The target is the reductase subunit of 4-hydroxyphenylacetate 3-monooxygenase from Commensalibacter.

Target sequence: MNLSILNQEQKNFRDAMSQLAAGVCIITTNGNTGPHGITATSVCSITDTPPTILVCINKKSKVNQIFKDNQNICINILSSKHLDAAKHFAGITKVSMQDRFLQDEWQKTDKNPPYLKDALVYLKGQINEIKEYGTHSLFFTNINIININNKNDNLVYYDRNFCSTSKILDIK

Starting binder: MAEEYLELLEEALEEDDYDNAQVALQDYYYYADENGSGSSDYDGADGFFEGPFPKEEFLEFAREELEELLAQ

In silico complex, binder last:
Amino acid sequence: MNLSILNQEQKNFRDAMSQLAAGVCIITTNGNTGPHGITATSVCSITDTPPTILVCINKKSKVNQIFKDNQNICINILSSKHLDAAKHFAGITKVSMQDRFLQDEWQKTDKNPPYLKDALVYLKGQINEIKEYGTHSLFFTNINIININNKNDNLVYYDRNFCSTSKILDIK
Amino acid sequence: MAEEYLELLEEALEEDDYDNAQVALQDYYYYADENGSGSSDYDGADGFFEGPFPKEEFLEFAREELEELLAQ
């Protein structure tokens, strides 16, 4: 068994990446095992021709295989109002996967991924290509439904904390 | 075995080593499920390398998990 102990280079890299503020999302899917979701910051737009988003998920996460099996995906971009949901889907509360979807404005369907009705944005799509790279799977997702809600502050992960955004009003 | 990851978790938590505590806890649950050496309903998210866990809340959660796992 190869026991994982992070070396200084790996810790330095994690420290550096913690300074790259990232929008917090909840990524959802649905299929034979029911609805599942995970809090993530590993979301990146690739191209708009066609609309394509990259989502990266750790291979050791239980939902990694579930996304592969289901192939459907919804990306829910969060505001600070969704702080509790972000914690639940990050897995640091004792709230079950099923109970997480009974809270907030989650809209559940029989066959499609749950989506958060009042998310800043939700993007529905299908996984088009999967690549494996080291510890993560890269899911290239074609987006076919886009919903943009009223403006609110963003929920952001920065310096290993959840933060919110506000406008900068007097920049010189 | 999975139990060795609990020893790593304990050492990391004694030093408030967030990164190694996160890795050890994730590895414990991953290998416990794969090898059938323990049961777990932990389906924790692990975002990219940073993980979207508030640091202090994760450390508190991990200490509670360690206590429960050692009591089994």

All structures and binding outcomes here are computed predictions, with no experiment behind them.

Would E50Y tighten or loosen the grip on the target?

Result: Neither, by prediction, so the starting design remains the parent. In the binder's third helix, Glu50 only grazes the target's Ser18 and Tyr157. Tyrosine rests against target Arg14, to no evident benefit.

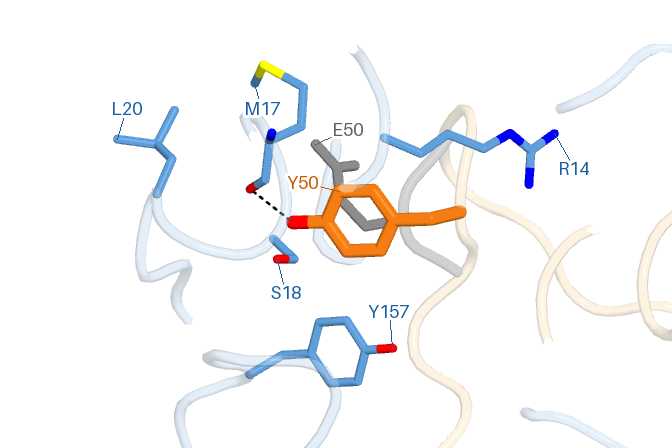
E50Y, with the old side chain gray, the new one orange, and target residues including Arg14, Ser18 and Tyr157 blue. Throughout, dashed lines are the polar contacts of just the one model drawn; the text counts only contacts that most of the models share.

Is complex formation favoured or disfavoured by A45K?

Result: Neither, in the model. Ala45, also in helix 3, packs against target Ala90 and hydrogen-bonds to it through the backbone. Lysine finds no stable partner, suggesting this contact is dispensable.

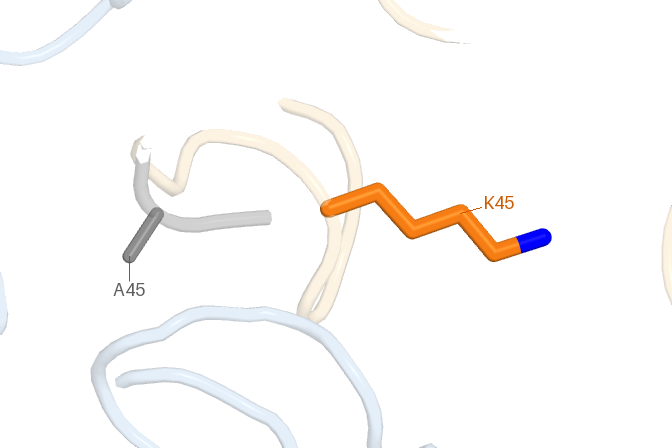
A45K in overlay, with no target residue near enough to draw.

Will D27W+A45D+E50R+G51I let the binder engage more strongly?

Result: No, less strongly, as predicted. In helix 2, Trp27 replaces a salt bridge to target Lys60 with packing. In the loop after helix 3, Ile51 loses glycine's backbone bond to target Tyr157. The pose shifts, and new bonds from Asp45 and Arg50 apparently fail to compensate.

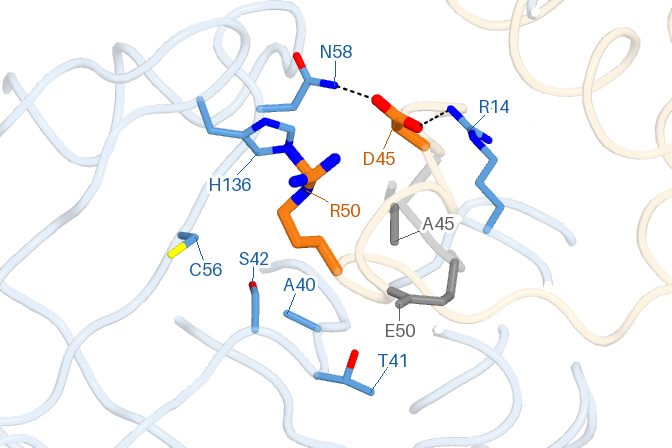
E50R and A45D in overlay, near target Thr41, Ser42 and Asn58.

Should I expect N20D+Q26M+G44Q+F49V to leave binding intact, or change it?

Result: Expect it to stay intact. In helix 2, Asp20 keeps asparagine's bond to the backbone of target Leu6 and adds a salt bridge to Lys11. Met26 still touches target Lys60, Gln44 makes only glancing contact, and position 49 swaps target Phe13 for Met17.

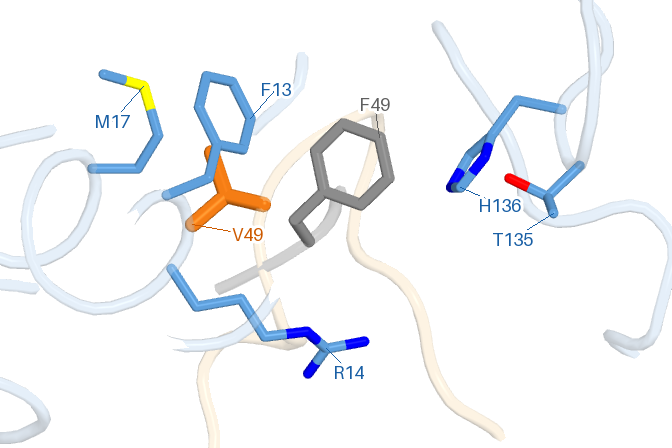
F49V near target Phe13, Arg14 and Met17.

Is the binder worse than the parent after F49H?

Result: No, it is predicted to bind about the same. Histidine preserves this helix 3 residue's ring packing against target Phe13 and adds a backbone bond to Arg14, without apparent gain.

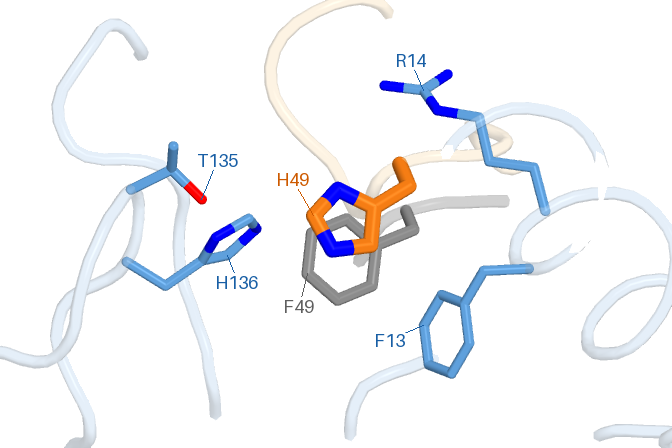
F49H beside target Phe13 and Arg14.

Could you tell me whether F53T improves affinity?

Result: Yes, predicted affinity improves, and this candidate becomes the parent. Loop residue 53 gives up packing on target Ala90 but keeps Ile92 and its backbone bond to Tyr157. Elsewhere, binder Asp41 gains a bond to target Arg100, while binder Gln22 loses one to Arg14. Perhaps the smaller side chain lets the loop settle more comfortably.

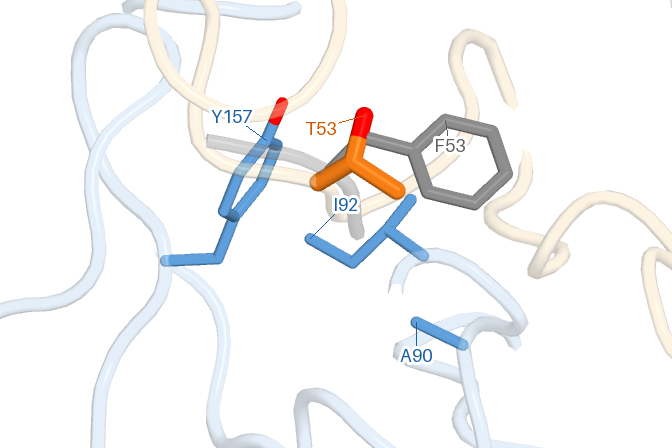
F53T among target Ala90, Ile92 and Tyr157.

Would Y5Q+Y18K+S40G+E50L tighten or loosen the grip?

Result: Loosen it greatly, by prediction, and no reliable pose emerges. In the parent, helix 1's Tyr5 lies against target Leu3, Ser40's backbone bonds to target Lys62, and helix 2's Tyr18 bonds to target Tyr157 and packs on Arg160. Lysine beside that arginine could be repelled, but the cause is unresolved.

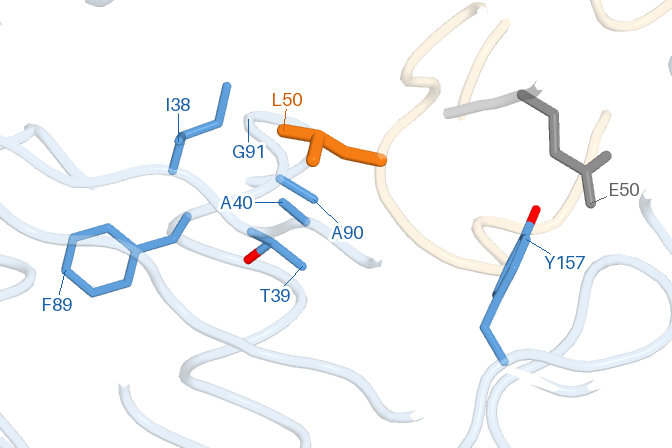
E50L laid onto the parent's pose, near target Thr39, Ala90 and Tyr157.

Is complex formation favoured or disfavoured by A2L+Y31F+F48M+E50R?

Result: Neither, as modelled. All four binder positions had little or no contact. Leu2 and Phe31 stay peripheral, while Met48 reaches target Ser42 and Cys56, and Arg50 reaches target Met17, Leu20 and Tyr157. Extra contacts need not improve a design.

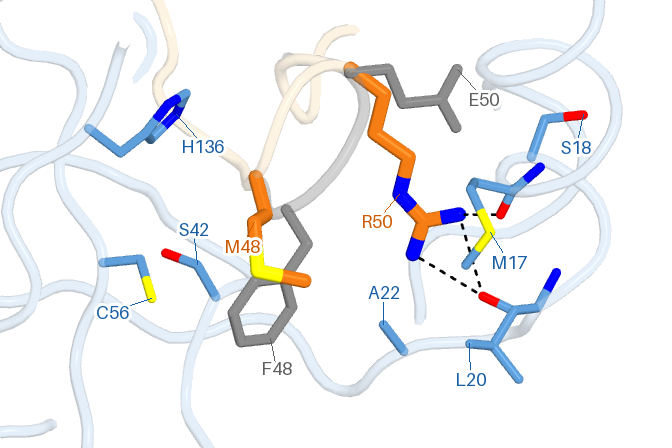
E50R and F48M near target Met17, Leu20, Ser42 and Cys56.

Will A2M+S40G+E50L+T53W let the binder engage more strongly?

Result: No, weaker engagement is predicted. Gly40 loses serine's backbone bond to target Lys62, and Met2 stays unengaged. Leu50 gains packing on target Met17 and Ser18, and Trp53 on Ala90. Glycine may loosen helix 3, or tryptophan may undo the benefit of a small residue at 53.

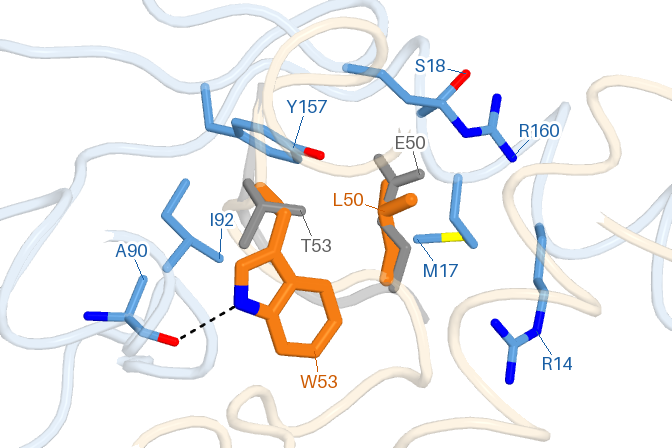
E50L and T53W near target Met17, Ser18, Ala90 and Ile92.

Should I expect N20D+Y30F+P54D+F61Y to leave binding intact, or change it?

Result: Expect a large change for the worse. The pose shifts: loop residue 54 leaves target Phe162, and helix 4's residue 61 leaves target Ile92 and Lys94. Added polarity probably suits neither packing site. Phe30 still touches target Lys60, and Asp20, though now parted from target Leu6, was tolerated earlier.

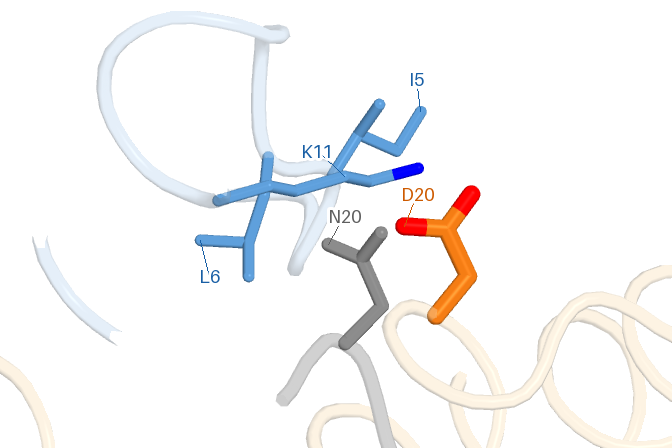
N20D near target Ile5, Leu6 and Lys11.

Is the binder worse than the parent after A2L+A45I+D46G+K55E?

Result: No, modelled binding is about the same. Positions 2, 45 and 46 have little contact before or after. In helix 4, Glu55 keeps lysine's packing and backbone-to-backbone bond with target Arg160, which may explain why reversing the charge is tolerated.

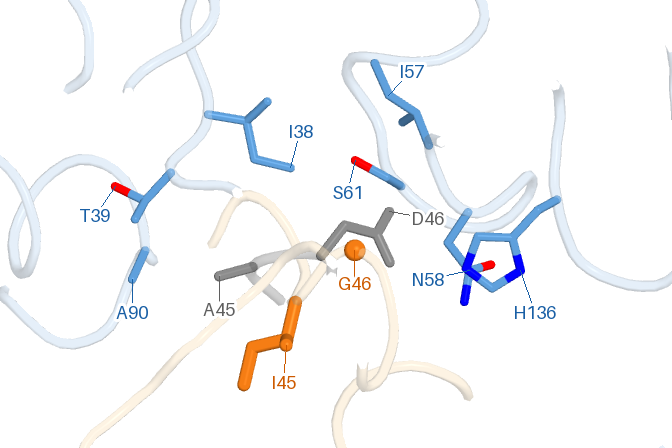
D46G and A45I near target Ile38, Asn58 and Ala90.

Could you tell me whether E50Q+P52Y+F61L+E68W improves affinity?

Result: No, predicted affinity drops sharply. In helix 4, Trp68 forfeits the salt bridge to target Lys94, and Leu61 keeps Ile92 but loses Lys94. Those losses may outweigh the loop's new hydrogen bonds from Tyr52 to target Thr41. Gln50 has no stable partner.

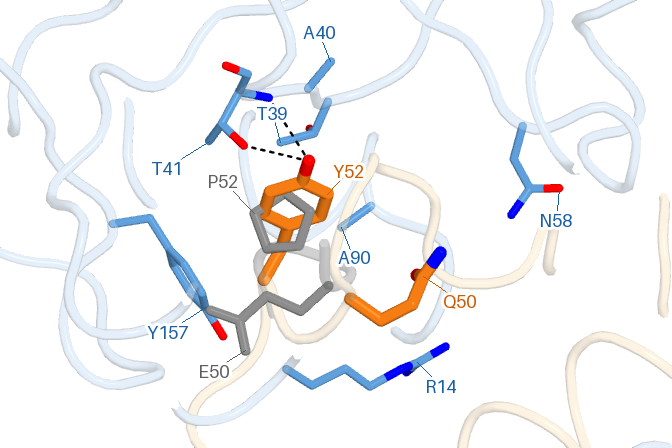
P52Y and E50Q near target Thr39, Ala40, Thr41 and Tyr157.

Would A2L+D41E+D43E+K55E tighten or loosen the grip?

Result: Likely neither, in the prediction. In helix 3, Glu41 drops the backbone bond to target Arg100, and Glu43 trades bonds with target Ser61 and Lys62 for packing on Met97. Leu2 touches target Met1, and Glu55 still holds target Arg160. This part of helix 3 seems adaptable.

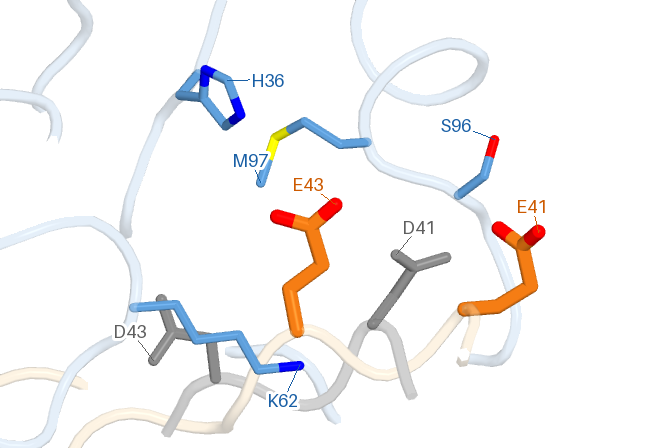
D43E and D41E in overlay, near target Lys62, Ser96 and Met97.

Is complex formation favoured or disfavoured by N20L+D41I+T53M+F61M?

Result: Disfavoured, in the model. Leu20 cannot make asparagine's side-chain bond to target Leu6, and Ile41 moves from target Ser96 and Arg100 to Lys94. Both methionines retain their predecessors' contacts, so any cost there is not visible in the contacts.

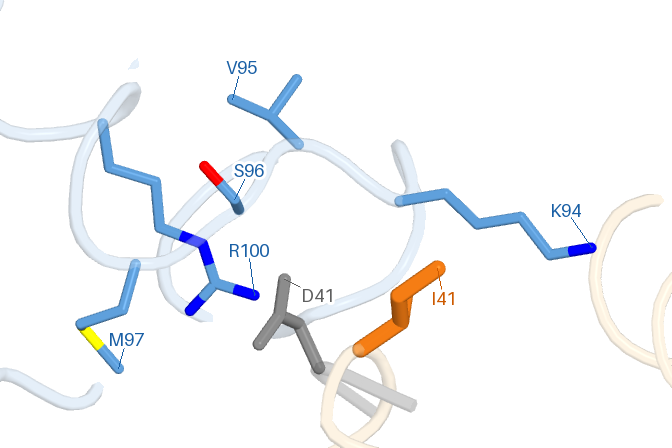
D41I near target Lys94, Ser96 and Arg100.

Will D46T+P54L+E57R+F61M let the binder engage more strongly?

Result: No, far less strongly, by prediction. Arg57 removes helix 4's salt bridge to target Lys87 and adds positive charge near a lysine-rich patch, a plausible penalty. Met61 now only skims target Ile92, although Leu54 keeps target Phe162 and Thr46 gains Ala90.

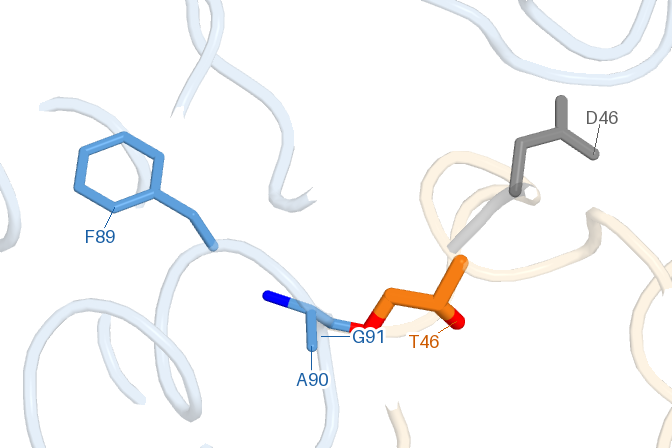
D46T in overlay, near target Phe89, Ala90 and Gly91.

Should I expect G44Q+F48M+E50Q+P52A to leave binding intact, or change it?

Result: Expect a change for the better, making this the parent. The pose shifts, and previously idle residue 50 packs among target Ile38, Ala40 and Ile57, hydrogen-bonding to Ser42 and the backbones of Cys56 and Asn58. Gln44 and Met48 make backbone bonds to target Arg100 and Ala90, respectively.

Ala52 keeps target Tyr157 but releases proline's contacts with Thr39, Ala40 and Thr41, perhaps making room for Gln50. The other three mutations each appeared earlier in candidates that did not improve, so the combination may matter, and none can take sole credit.

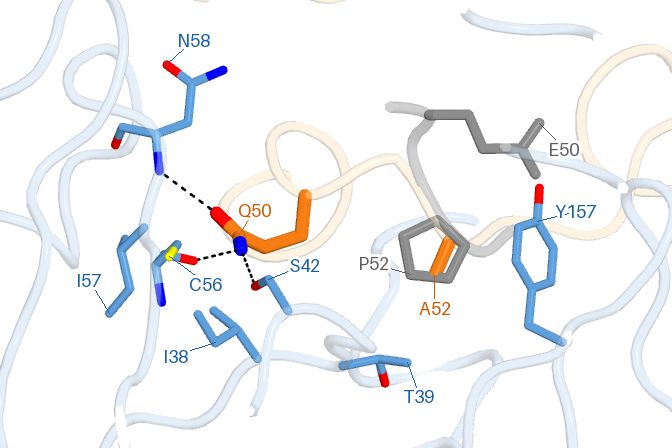
E50Q and P52A in overlay, near target Ile38, Ser42, Cys56, Asn58 and Tyr157.

Is the binder worse than the parent after Y5F+A52L+E57D+F61A?

Result: Yes, much worse, as predicted. Leu52 spreads over target Thr39, Ala40 and Thr41, possibly crowding Gln50, which loses target Ala40 and Ser42. Ala61 retains little of the ring's packing on target Ile92 and Lys94. Phe5 and Asp57 preserve the main contacts at their positions.

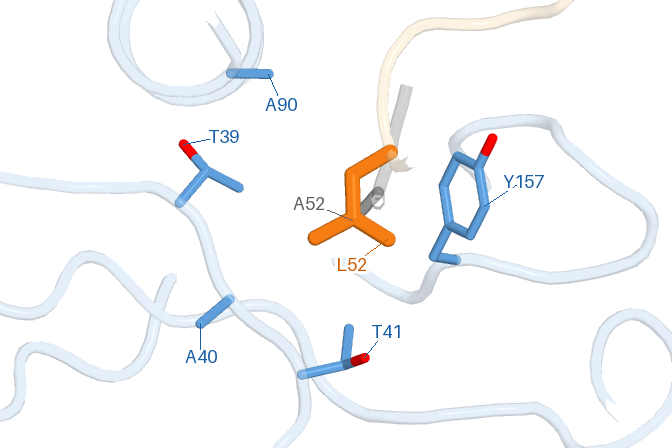
A52L beside target Thr39, Ala40, Thr41 and Tyr157.

Could you tell me whether G47L+P54D+K55D+E65W improves affinity?

Result: No, computed affinity falls steeply. Leu47 adds helix 3 bulk against target Thr39 and Ala40, and the pose shifts. Asp54 loses target Phe162, and Trp65 loses helix 4's salt bridge to target Lys94. Asp55 gains a salt bridge to target Arg160 but loses the backbone bond. Any of these could contribute.

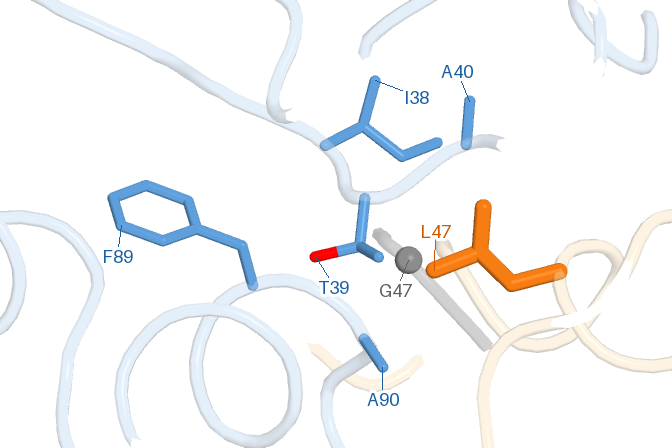
G47L in overlay, near target Thr39, Ala40 and Ala90.

The best design carries G44Q+F48M+E50Q+P52A+F53T and is predicted to bind far better than the start, with a confidently modelled interface.

Final binder: MAEEYLELLEEALEEDDYDNAQVALQDYYYYADENGSGSSDYDQADGMFQGATPKEEFLEFAREELEELLAQ

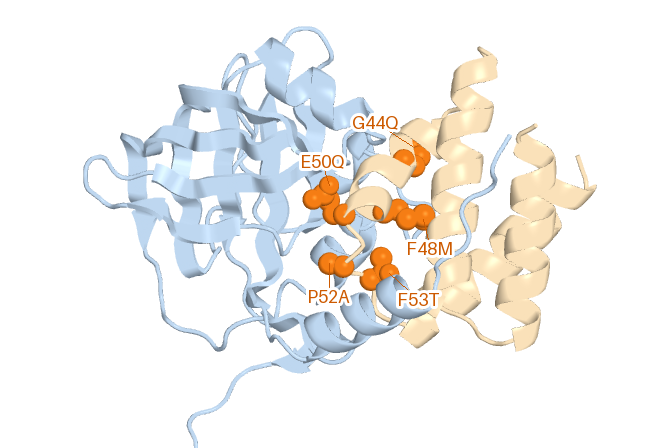
The final complex, with the target pale blue, the binder pale orange and the changed side chains as orange spheres.

What does this target want from a binder?

The predictions favour a compact central loop, with Gly51 and Thr53 bonding through their backbones to target Tyr157, and a small Ala52 beside a Gln50 whose amide reaches target Ser42, Cys56 and Asn58. They also favour nonpolar packing from Pro54 on target Phe162 and from Phe61 on target Ile92 and Lys94. Every candidate changing either fares worse, though always alongside other mutations.

Acidic side chains suit the target's positive charges: binder Asp19 meets Arg14 and Arg160, Asp27 meets Lys60, Glu57 meets Lys87, and Glu65 and Glu68 meet Lys94. Binder Tyr18 and a hydrogen-bonding side chain at 20 look worth keeping, while position 55 seems to need its backbone bond more than a particular charge.

The predictions argue against bulk at binder positions 47 and 51 to 53, added polarity at 54 or 61, and trading salt bridges for tryptophan or arginine.